We started from a nanobody of 118 residues, modelled against a VapC family toxin from a type II toxin-antitoxin system of the Terrabacteria group. Nobody measured binding here: every structure and every outcome was a computational prediction.

The target sequence was: MRACVAGSGFAELADELVAPPLMWSESRSTLHRLAVARKLSHALALAAHERLLSAPVAARSPRRLGTEAWQIADECGWGRTYDAEYLALARLLGCRLVTVDGRLRRGADRLGLVVTPAEL

The starting nanobody was: QVQLQESGGGLVQAGGSLRLSCAASGTEFGLFMYGWYRQAPGKERELVAGIIGFFVQFYADSVKSRFTISRDNAKNTVYLQMNSLKPEDTAVYYCAAYVLRYTDDDYWGQGTQVTVSS

Folding the sequences together gives this model.
């Protein structure tokens, strides 16, 4: 079981890919904003959103996700909880974090979480 | 301070292939979404391929099935594989990266020229 935070080549993993609902909300908002700014056609933005919704990643929102994210943000000295939600999911579910994001890797290391290397 | 550097452009005959690279540096934040754009002389810049995370790719109809976007997260690099190139693919190609969350900032490379001769 893994939290999904960007990466490549993970289709052969035996465990389910999971992410907090925030991943979809952030991606949706970015696609919509790019379409409004005409950096992406409306038709192409809709197609990308449909592919996002069908991605092989399951949303998970354990009851304590918000509380855990708040605590992690405090432990890491972060002013916002967005990145902490990914770490919170990994900590609550006991799964490895899949990321190439240096901030998330340092947060995971501080918390003693297992991180899958980015070279896959 | 995020910096994007494209490479791999050049002159190629129609029907040929090129692979563009976009190396990202200067950030420890995750760049969640990348796009490849192109701009031909006298035309508007247009997106040709995009990638969200590591599992969602999308393409403009004009390049579908001929171009493939991918990323190598270990190298913090995004690629555009361009096959079956046509003279109308001639353009300056730009890599763009978008930070999610609380900013609308986008980052752009300087561009790399692709020229397809008949």
């Amino acid at each position: 079981m893994r939290a999904c935070v960007a990466g490549s080549g993970f289709a052969e993993l035996a465990d389910e890919l999971v992410a907090p609902p925030l991943m979809w909300s952030e991606s949706r908002s970015t696609l919509h904003r790019l379409a409004v700014a005409r950096k992406l056609s409306h038709a192409l933005a809709l197609a990308a959103h449909e592919r996002l919704l069908s991605a092989p990643v399951a949303a998970r929102s354990p009851r304590r996700l918000g509380t855990e994210a708040w605590q992690i943000a405090d432990e890491c000295g972060w002013g916002r909880t967005y990145d902490a939600e990914y770490l919170a999911l990994a900590r609550l579910l006991g799964c490895r974090l899949v990321t190439v994001d240096g901030r998330l890797r340092r947060g995971a290391d501080r918390l003693g979480l297992v991180v899958t290397p980015a070279e896959l | 301070q995020v910096q994007l550097q494209e490479s791999g452009g050049g002159l190629v005959q129609a029907g040929g292939s090129l692979r563009l690279s976009c190396a990202a540096s200067g950030t420890e934040f995750g760049l969640f979404m990348y796009g490849w754009y192109r701009q031909a002389p006298g035309k508007e810049r247009e997106l040709v391929a995009g990638i969200i995370g590591f599992f969602v790719q999308f393409y403009a109809d004009s390049v579908k099935s001929r171009f493939t976007i991918s990323r190598d997260n270990a190298k913090n690099t995004v690629y555009l594989q361009m096959n079956s190139l046509k003279p109308e693919d001639t353009a300056v190609y730009y890599c763009a990266a978008y930070v999610l969350r609380y900013t609308d900032d986008d980052y752009w490379g300087q561009g790399t020229q692709v020229t397809v001769s008949s």

I'll number residues sequentially along each chain, without an antibody numbering scheme. All three binding loops reached the toxin. In CDR1, G30 made a backbone hydrogen bond to target D101, while F32 and M33 lay against target M23, L31 and L34. CDR2 spread hydrophobic side chains across target F10, L44, A48, L52 and A55. CDR3 supplied the charges, with R101 paired to target E26 and D83, D104 to target R33, and D106 to target K39. Each mutant was made from the best design at the time, which I'll call the parent sequence.

The I52V replacement seemed to hurt predicted binding. In CDR2, I52 had rested on target L31, and valine, one carbon shorter, hardly reached it. Binder F55 also came away from target M23, so the cost probably lay in looser hydrophobic packing.

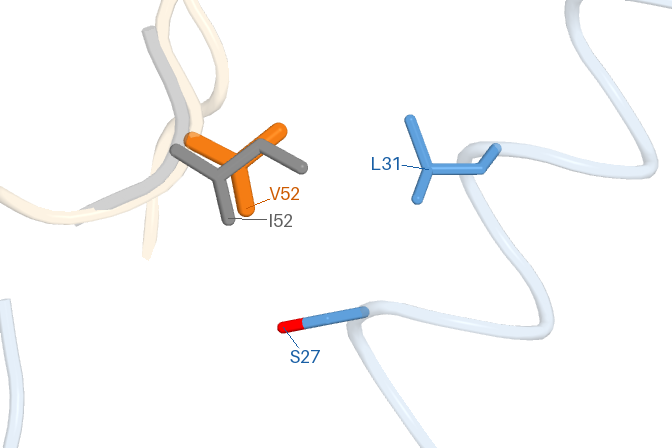
I52V is shown near target S27 and L31, with the old side chain in gray, the new one in orange and target residues in blue. Throughout, dashed lines are the polar contacts of just the one model drawn; a bond that most other predictions lack is treated as absent in the text.

When F32S+I52S+V56T+D104E was introduced, predicted binding weakened sharply. The model could no longer place the nanobody reliably, so there were no new contacts to read. Polar groups had replaced side chains that covered target M23, L31 and L52, a plausible cause, though no single replacement could be blamed.

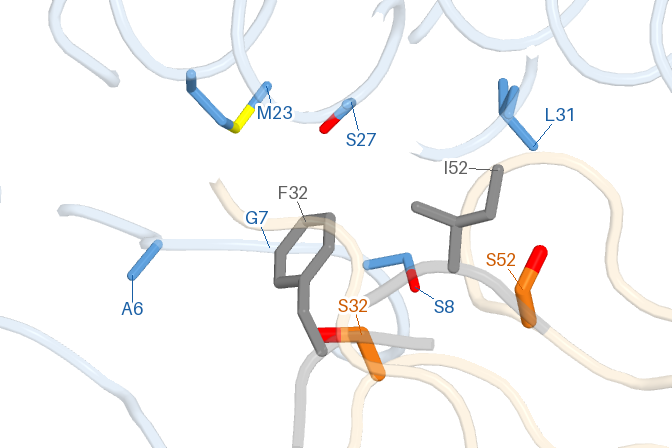
F32S and I52S are shown with target M23, S27 and L31.

Between the parent sequence and the G53L mutant, the better predicted binder was the mutant. Glycine at this CDR2 position had only grazed target G7, whereas leucine settled against G7 and M23. The nanobody shifted, bringing its F32 onto target L31 and L34. Both the added hydrophobic bulk and the new seating may have helped, and G53L was carried forward.

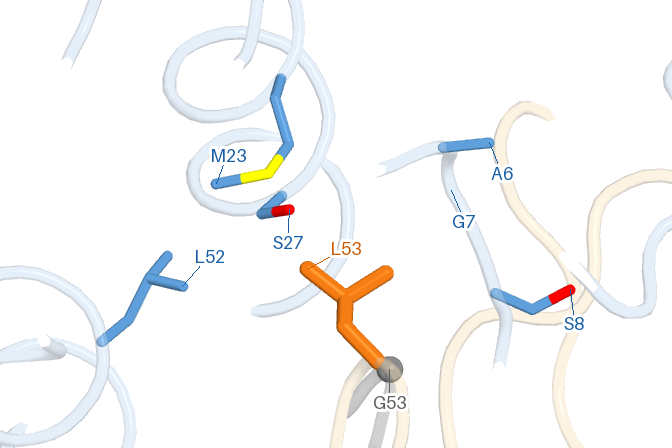
G53L is shown with target G7, S8 and M23.

F29D+Q57T+L100I+T103V yielded a binder expected to grip the target more firmly than its parent. In CDR1, D29 kept the phenylalanine's contacts with target G102 and R103, and added a hydrogen bond to the R103 backbone and a salt bridge to target R106. Those gains may have outweighed its closeness to the target's acidic D101. Binder T57 made a backbone hydrogen bond to target R51, I100 stayed on target E26, and V103 traded a backbone hydrogen bond to target R33 for packing against R33 and L34. All four entered the parent sequence, their separate shares unknown.

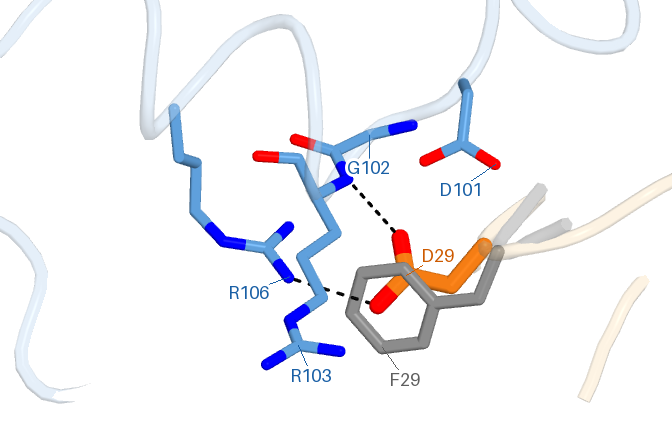
F29D is shown with target D101, G102, R103 and R106.

The Y98F change seemed to do nothing to predicted binding. With or without its hydroxyl, this CDR3 ring lay against target L34 and K39, which suggested that the ring did the work. The parent sequence kept tyrosine.

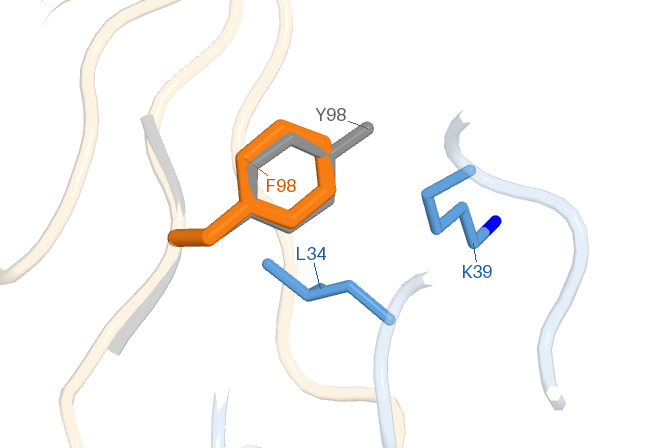
Y98F is shown with target L34 and K39.

With G30A+M33G+F54I+F55Y introduced, modelled binding weakened. Binder position 30 lost its hydrogen bond to target D101, position 33 left target L34, and position 54 left the target's S8 to A11 stretch. In a shifted pose, Y55 found hydrogen bonds to the backbone of target A118 and E119, apparently too little compensation.

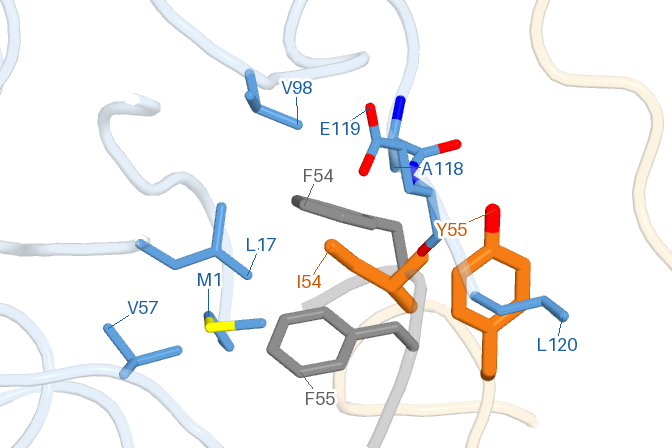
F54I and F55Y are shown with target V98, A118, E119 and L120.

Of the parent sequence and the F32S mutant, the predictions preferred the parent by a wide margin. The CDR1 ring had covered S27, T30, L31 and L34 along one face of a target helix, and serine merely brushed T30. Because this replacement came alone, it was direct evidence that the position mattered, most likely because a large nonpolar side chain could span successive helical turns.

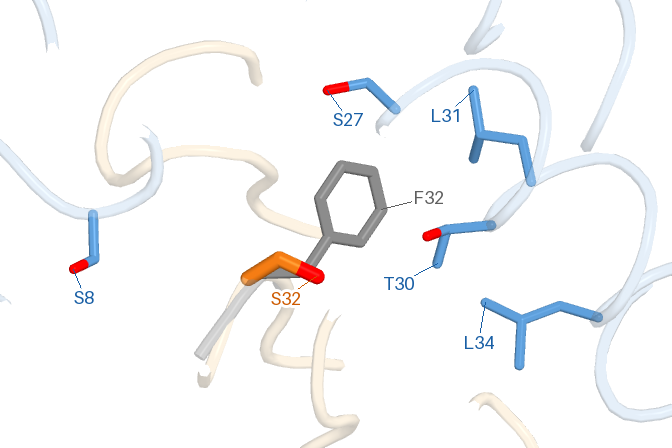
F32S is shown with target S27, T30, L31 and L34.

F55W gave a binder predicted to hold on about as firmly as the parent sequence. The larger CDR2 ring kept target A55 and reached target V5 and V57 as well. That extra contact brought no clear benefit, and F55 stayed.

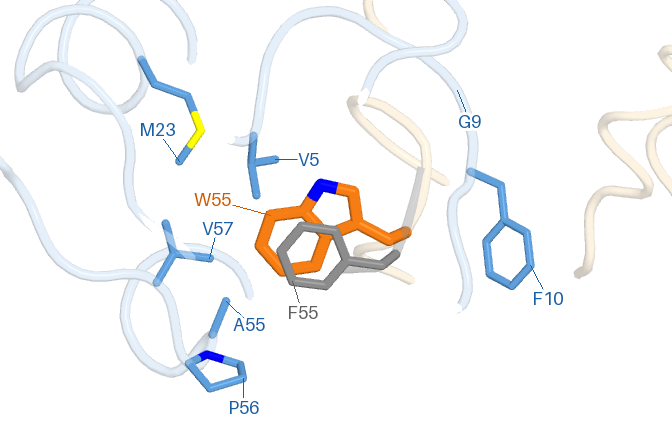
F55W is shown with target V5, A55 and V57.

The M33T replacement appeared to hurt badly in the model. Methionine had stretched from CDR1 to target L34, while the short, branched threonine scarcely met target T30. The pose moved, and binder D29 and G30 lost their hydrogen bonds to target R103 and D101. A long, flexible side chain here may therefore have helped to seat the whole loop.

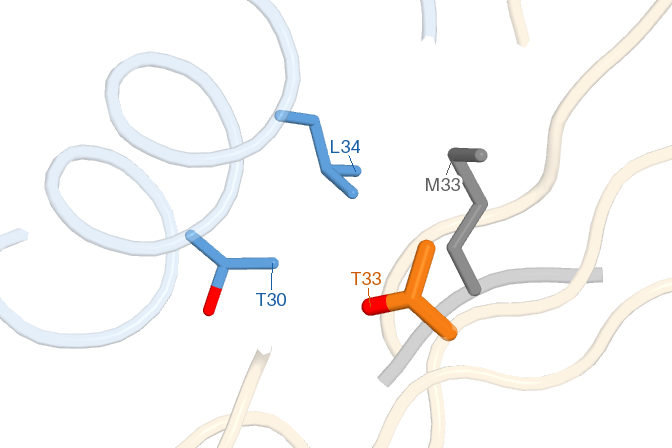
M33T is shown with target T30 and L34.

Once G30N+F32Q+F54L+F58Y went in, computed binding fell steeply, and no dependable arrangement of the complex emerged. Removing the F32 ring had already proved costly, but this mutant also altered the residues facing target D101, F10 and L44, so the cause could not be isolated.

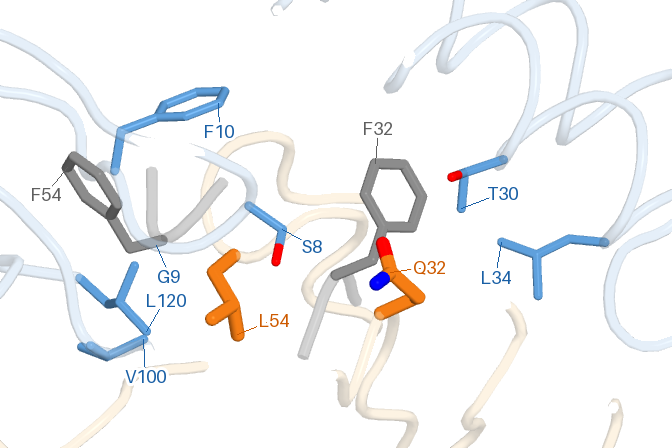
F54L and F32Q are shown with target S8, F10, T30 and L34.

Comparing L53P with the parent sequence, the far better predicted binder was the parent. Leucine had leaned on target M23, whereas proline only skimmed target G7 and S8. Binder F32 also lost target S27, T30 and L31. Proline's constrained backbone may have changed how CDR2 sat, with consequences for the neighbouring loop.

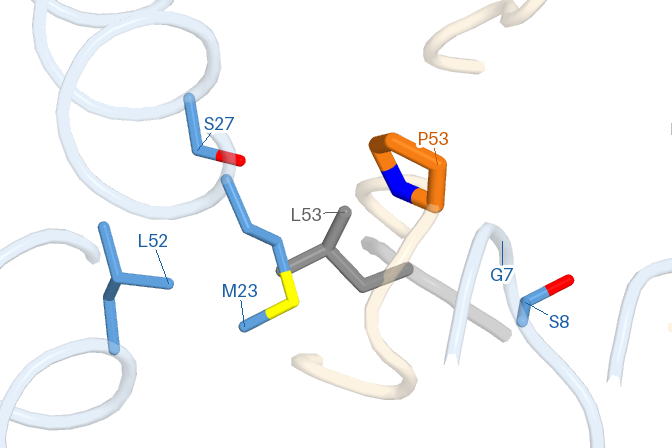
L53P is shown with target G7, S8 and M23.

G30S+F32S+I52T+V99I produced a binder expected to grip far less firmly, with no pose that could be trusted. Binder I52 and V99 had been marginal at the interface, while G30 had bonded to target D101 and F32 had covered the helix around target L31. Since F32S alone had been very damaging, it may have sufficed here.

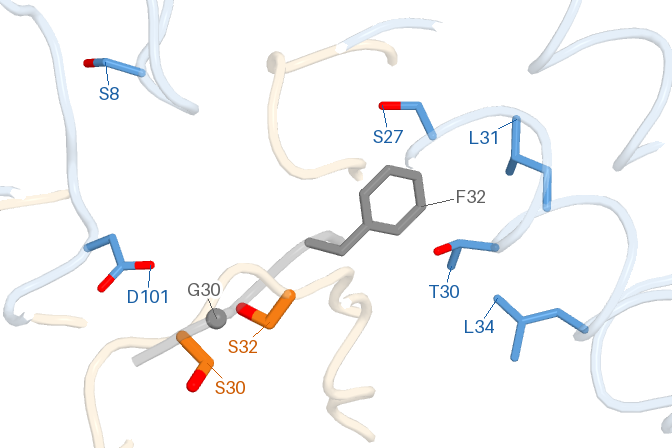
F32S and G30S are shown with target T30, L31, L34 and D101.

The E28L+L31I+F54G+F58I combination seemed to help predicted binding. In CDR1, L28 gained a backbone-to-backbone hydrogen bond with target G102, and removing the glutamate may have eased repulsion near target D101. Binder I31 remained peripheral. In CDR2, I58 covered the same target L40, L44 and A48 as the ring before it, while G54 gave up the patch around target F10. Binder M33 moved from target L34 to L40, and L53 left target M23, ending up against R2. The contacts did not fully explain the net gain, but all four replacements joined the parent sequence.

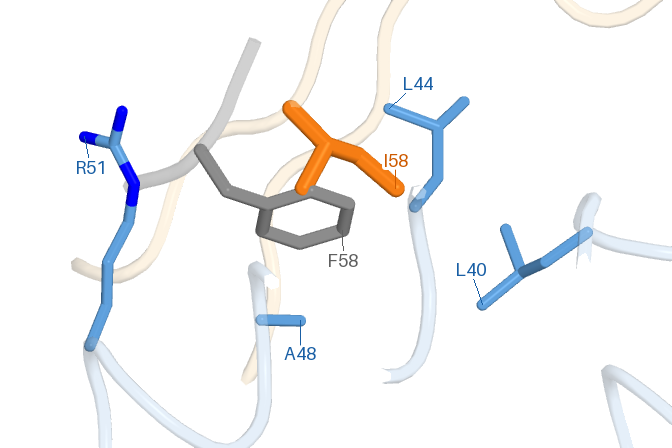
F58I is shown with target L40, L44, A48 and R51.

When G30E+F55V+V56I+D106N was introduced, predicted binding dropped a long way. Binder E30 exchanged the backbone hydrogen bond to target D101 for a salt bridge with target R103, but also approached the like charge of target D83. V55 lost target A55, I56 swapped target A48 for L52, and neutral N106 lost the salt bridge to target K39. The new charge pair apparently could not repay those losses.

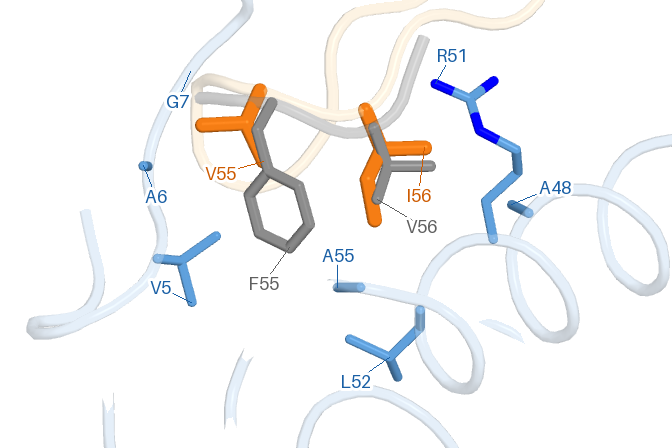
V56I and F55V are shown with target A48, R51, L52 and A55.

Between the L53R+G54R+F55L+I58H mutant and the parent sequence, the parent was much the better binder in the model. The new arginines found contacts, R53 with target G7 and S8 and R54 with target F10, E119 and L120, but neither formed a salt bridge. L55 moved from target A55 to L52, and H58 lost target A48. Unpaired charges and a more polar ring probably suited this largely nonpolar surface poorly.

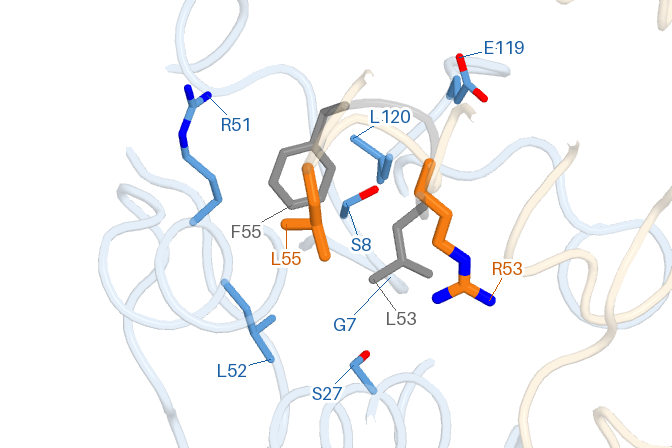
L53R and F55L are shown with target G7, S8, R51 and L52.

D29E+I31T+F32A+F55L yielded a binder predicted to hold the target much more loosely. The longer E29 kept the salt bridge to target R106 but lost aspartate's packing and its hydrogen bond to target R103. A32 surrendered nearly all the ring's contact with the helix, L55 left target A55, and T31 stayed at the margin. The loss at position 32 was again a likely contributor.

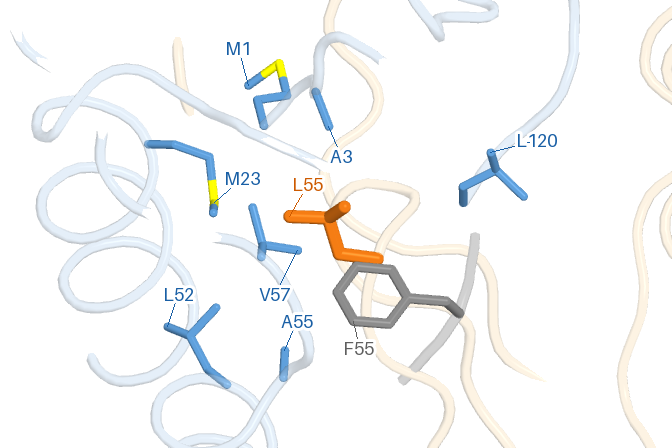
F55L is shown with target A3, L52 and A55.

The best design overall was therefore E28L+F29D+L31I+G53L+F54G+Q57T+F58I+L100I+T103V. It was predicted to bind far better than the starting nanobody, with a confidently modelled interface.

Its sequence was: QVQLQESGGGLVQAGGSLRLSCAASGTLDGIFMYGWYRQAPGKERELVAGIILGFVTIYADSVKSRFTISRDNAKNTVYLQMNSLKPEDTAVYYCAAYVIRYVDDDYWGQGTQVTVSS

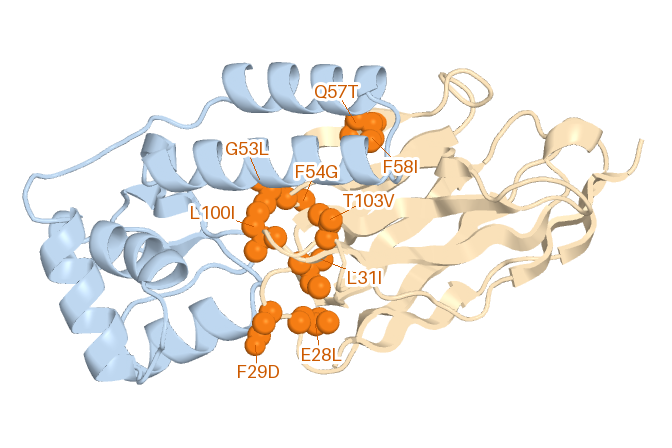
The whole final complex is shown with the target in pale blue, the binder in pale orange and the side chains that differ from the start as orange spheres.

So what did this target want from a binder? The predictions most clearly favored a hydrophobic centre, with phenylalanine at binder position 32 across the target helix from S27 to L34, a long methionine at 33 and leucine at 53, each supported by single replacements. Beside it they favored nonpolar side chains at 52, 56 and 58, and accepted either ring tried alone at 55 and at 98. Position 54 could do without a side chain.

At the polar edges, where the evidence came from combined replacements, the predictions favored aspartate at 29 facing target R103 and R106, and glycine at 30 against target D101. The best design also kept CDR3's R101, D104 and D106 paired with target E26, R33 and K39. What the predictions disfavored was a small or polar residue at 32 or 33, proline at 53, and combinations that replaced G30 or put unpaired positive charge into CDR2.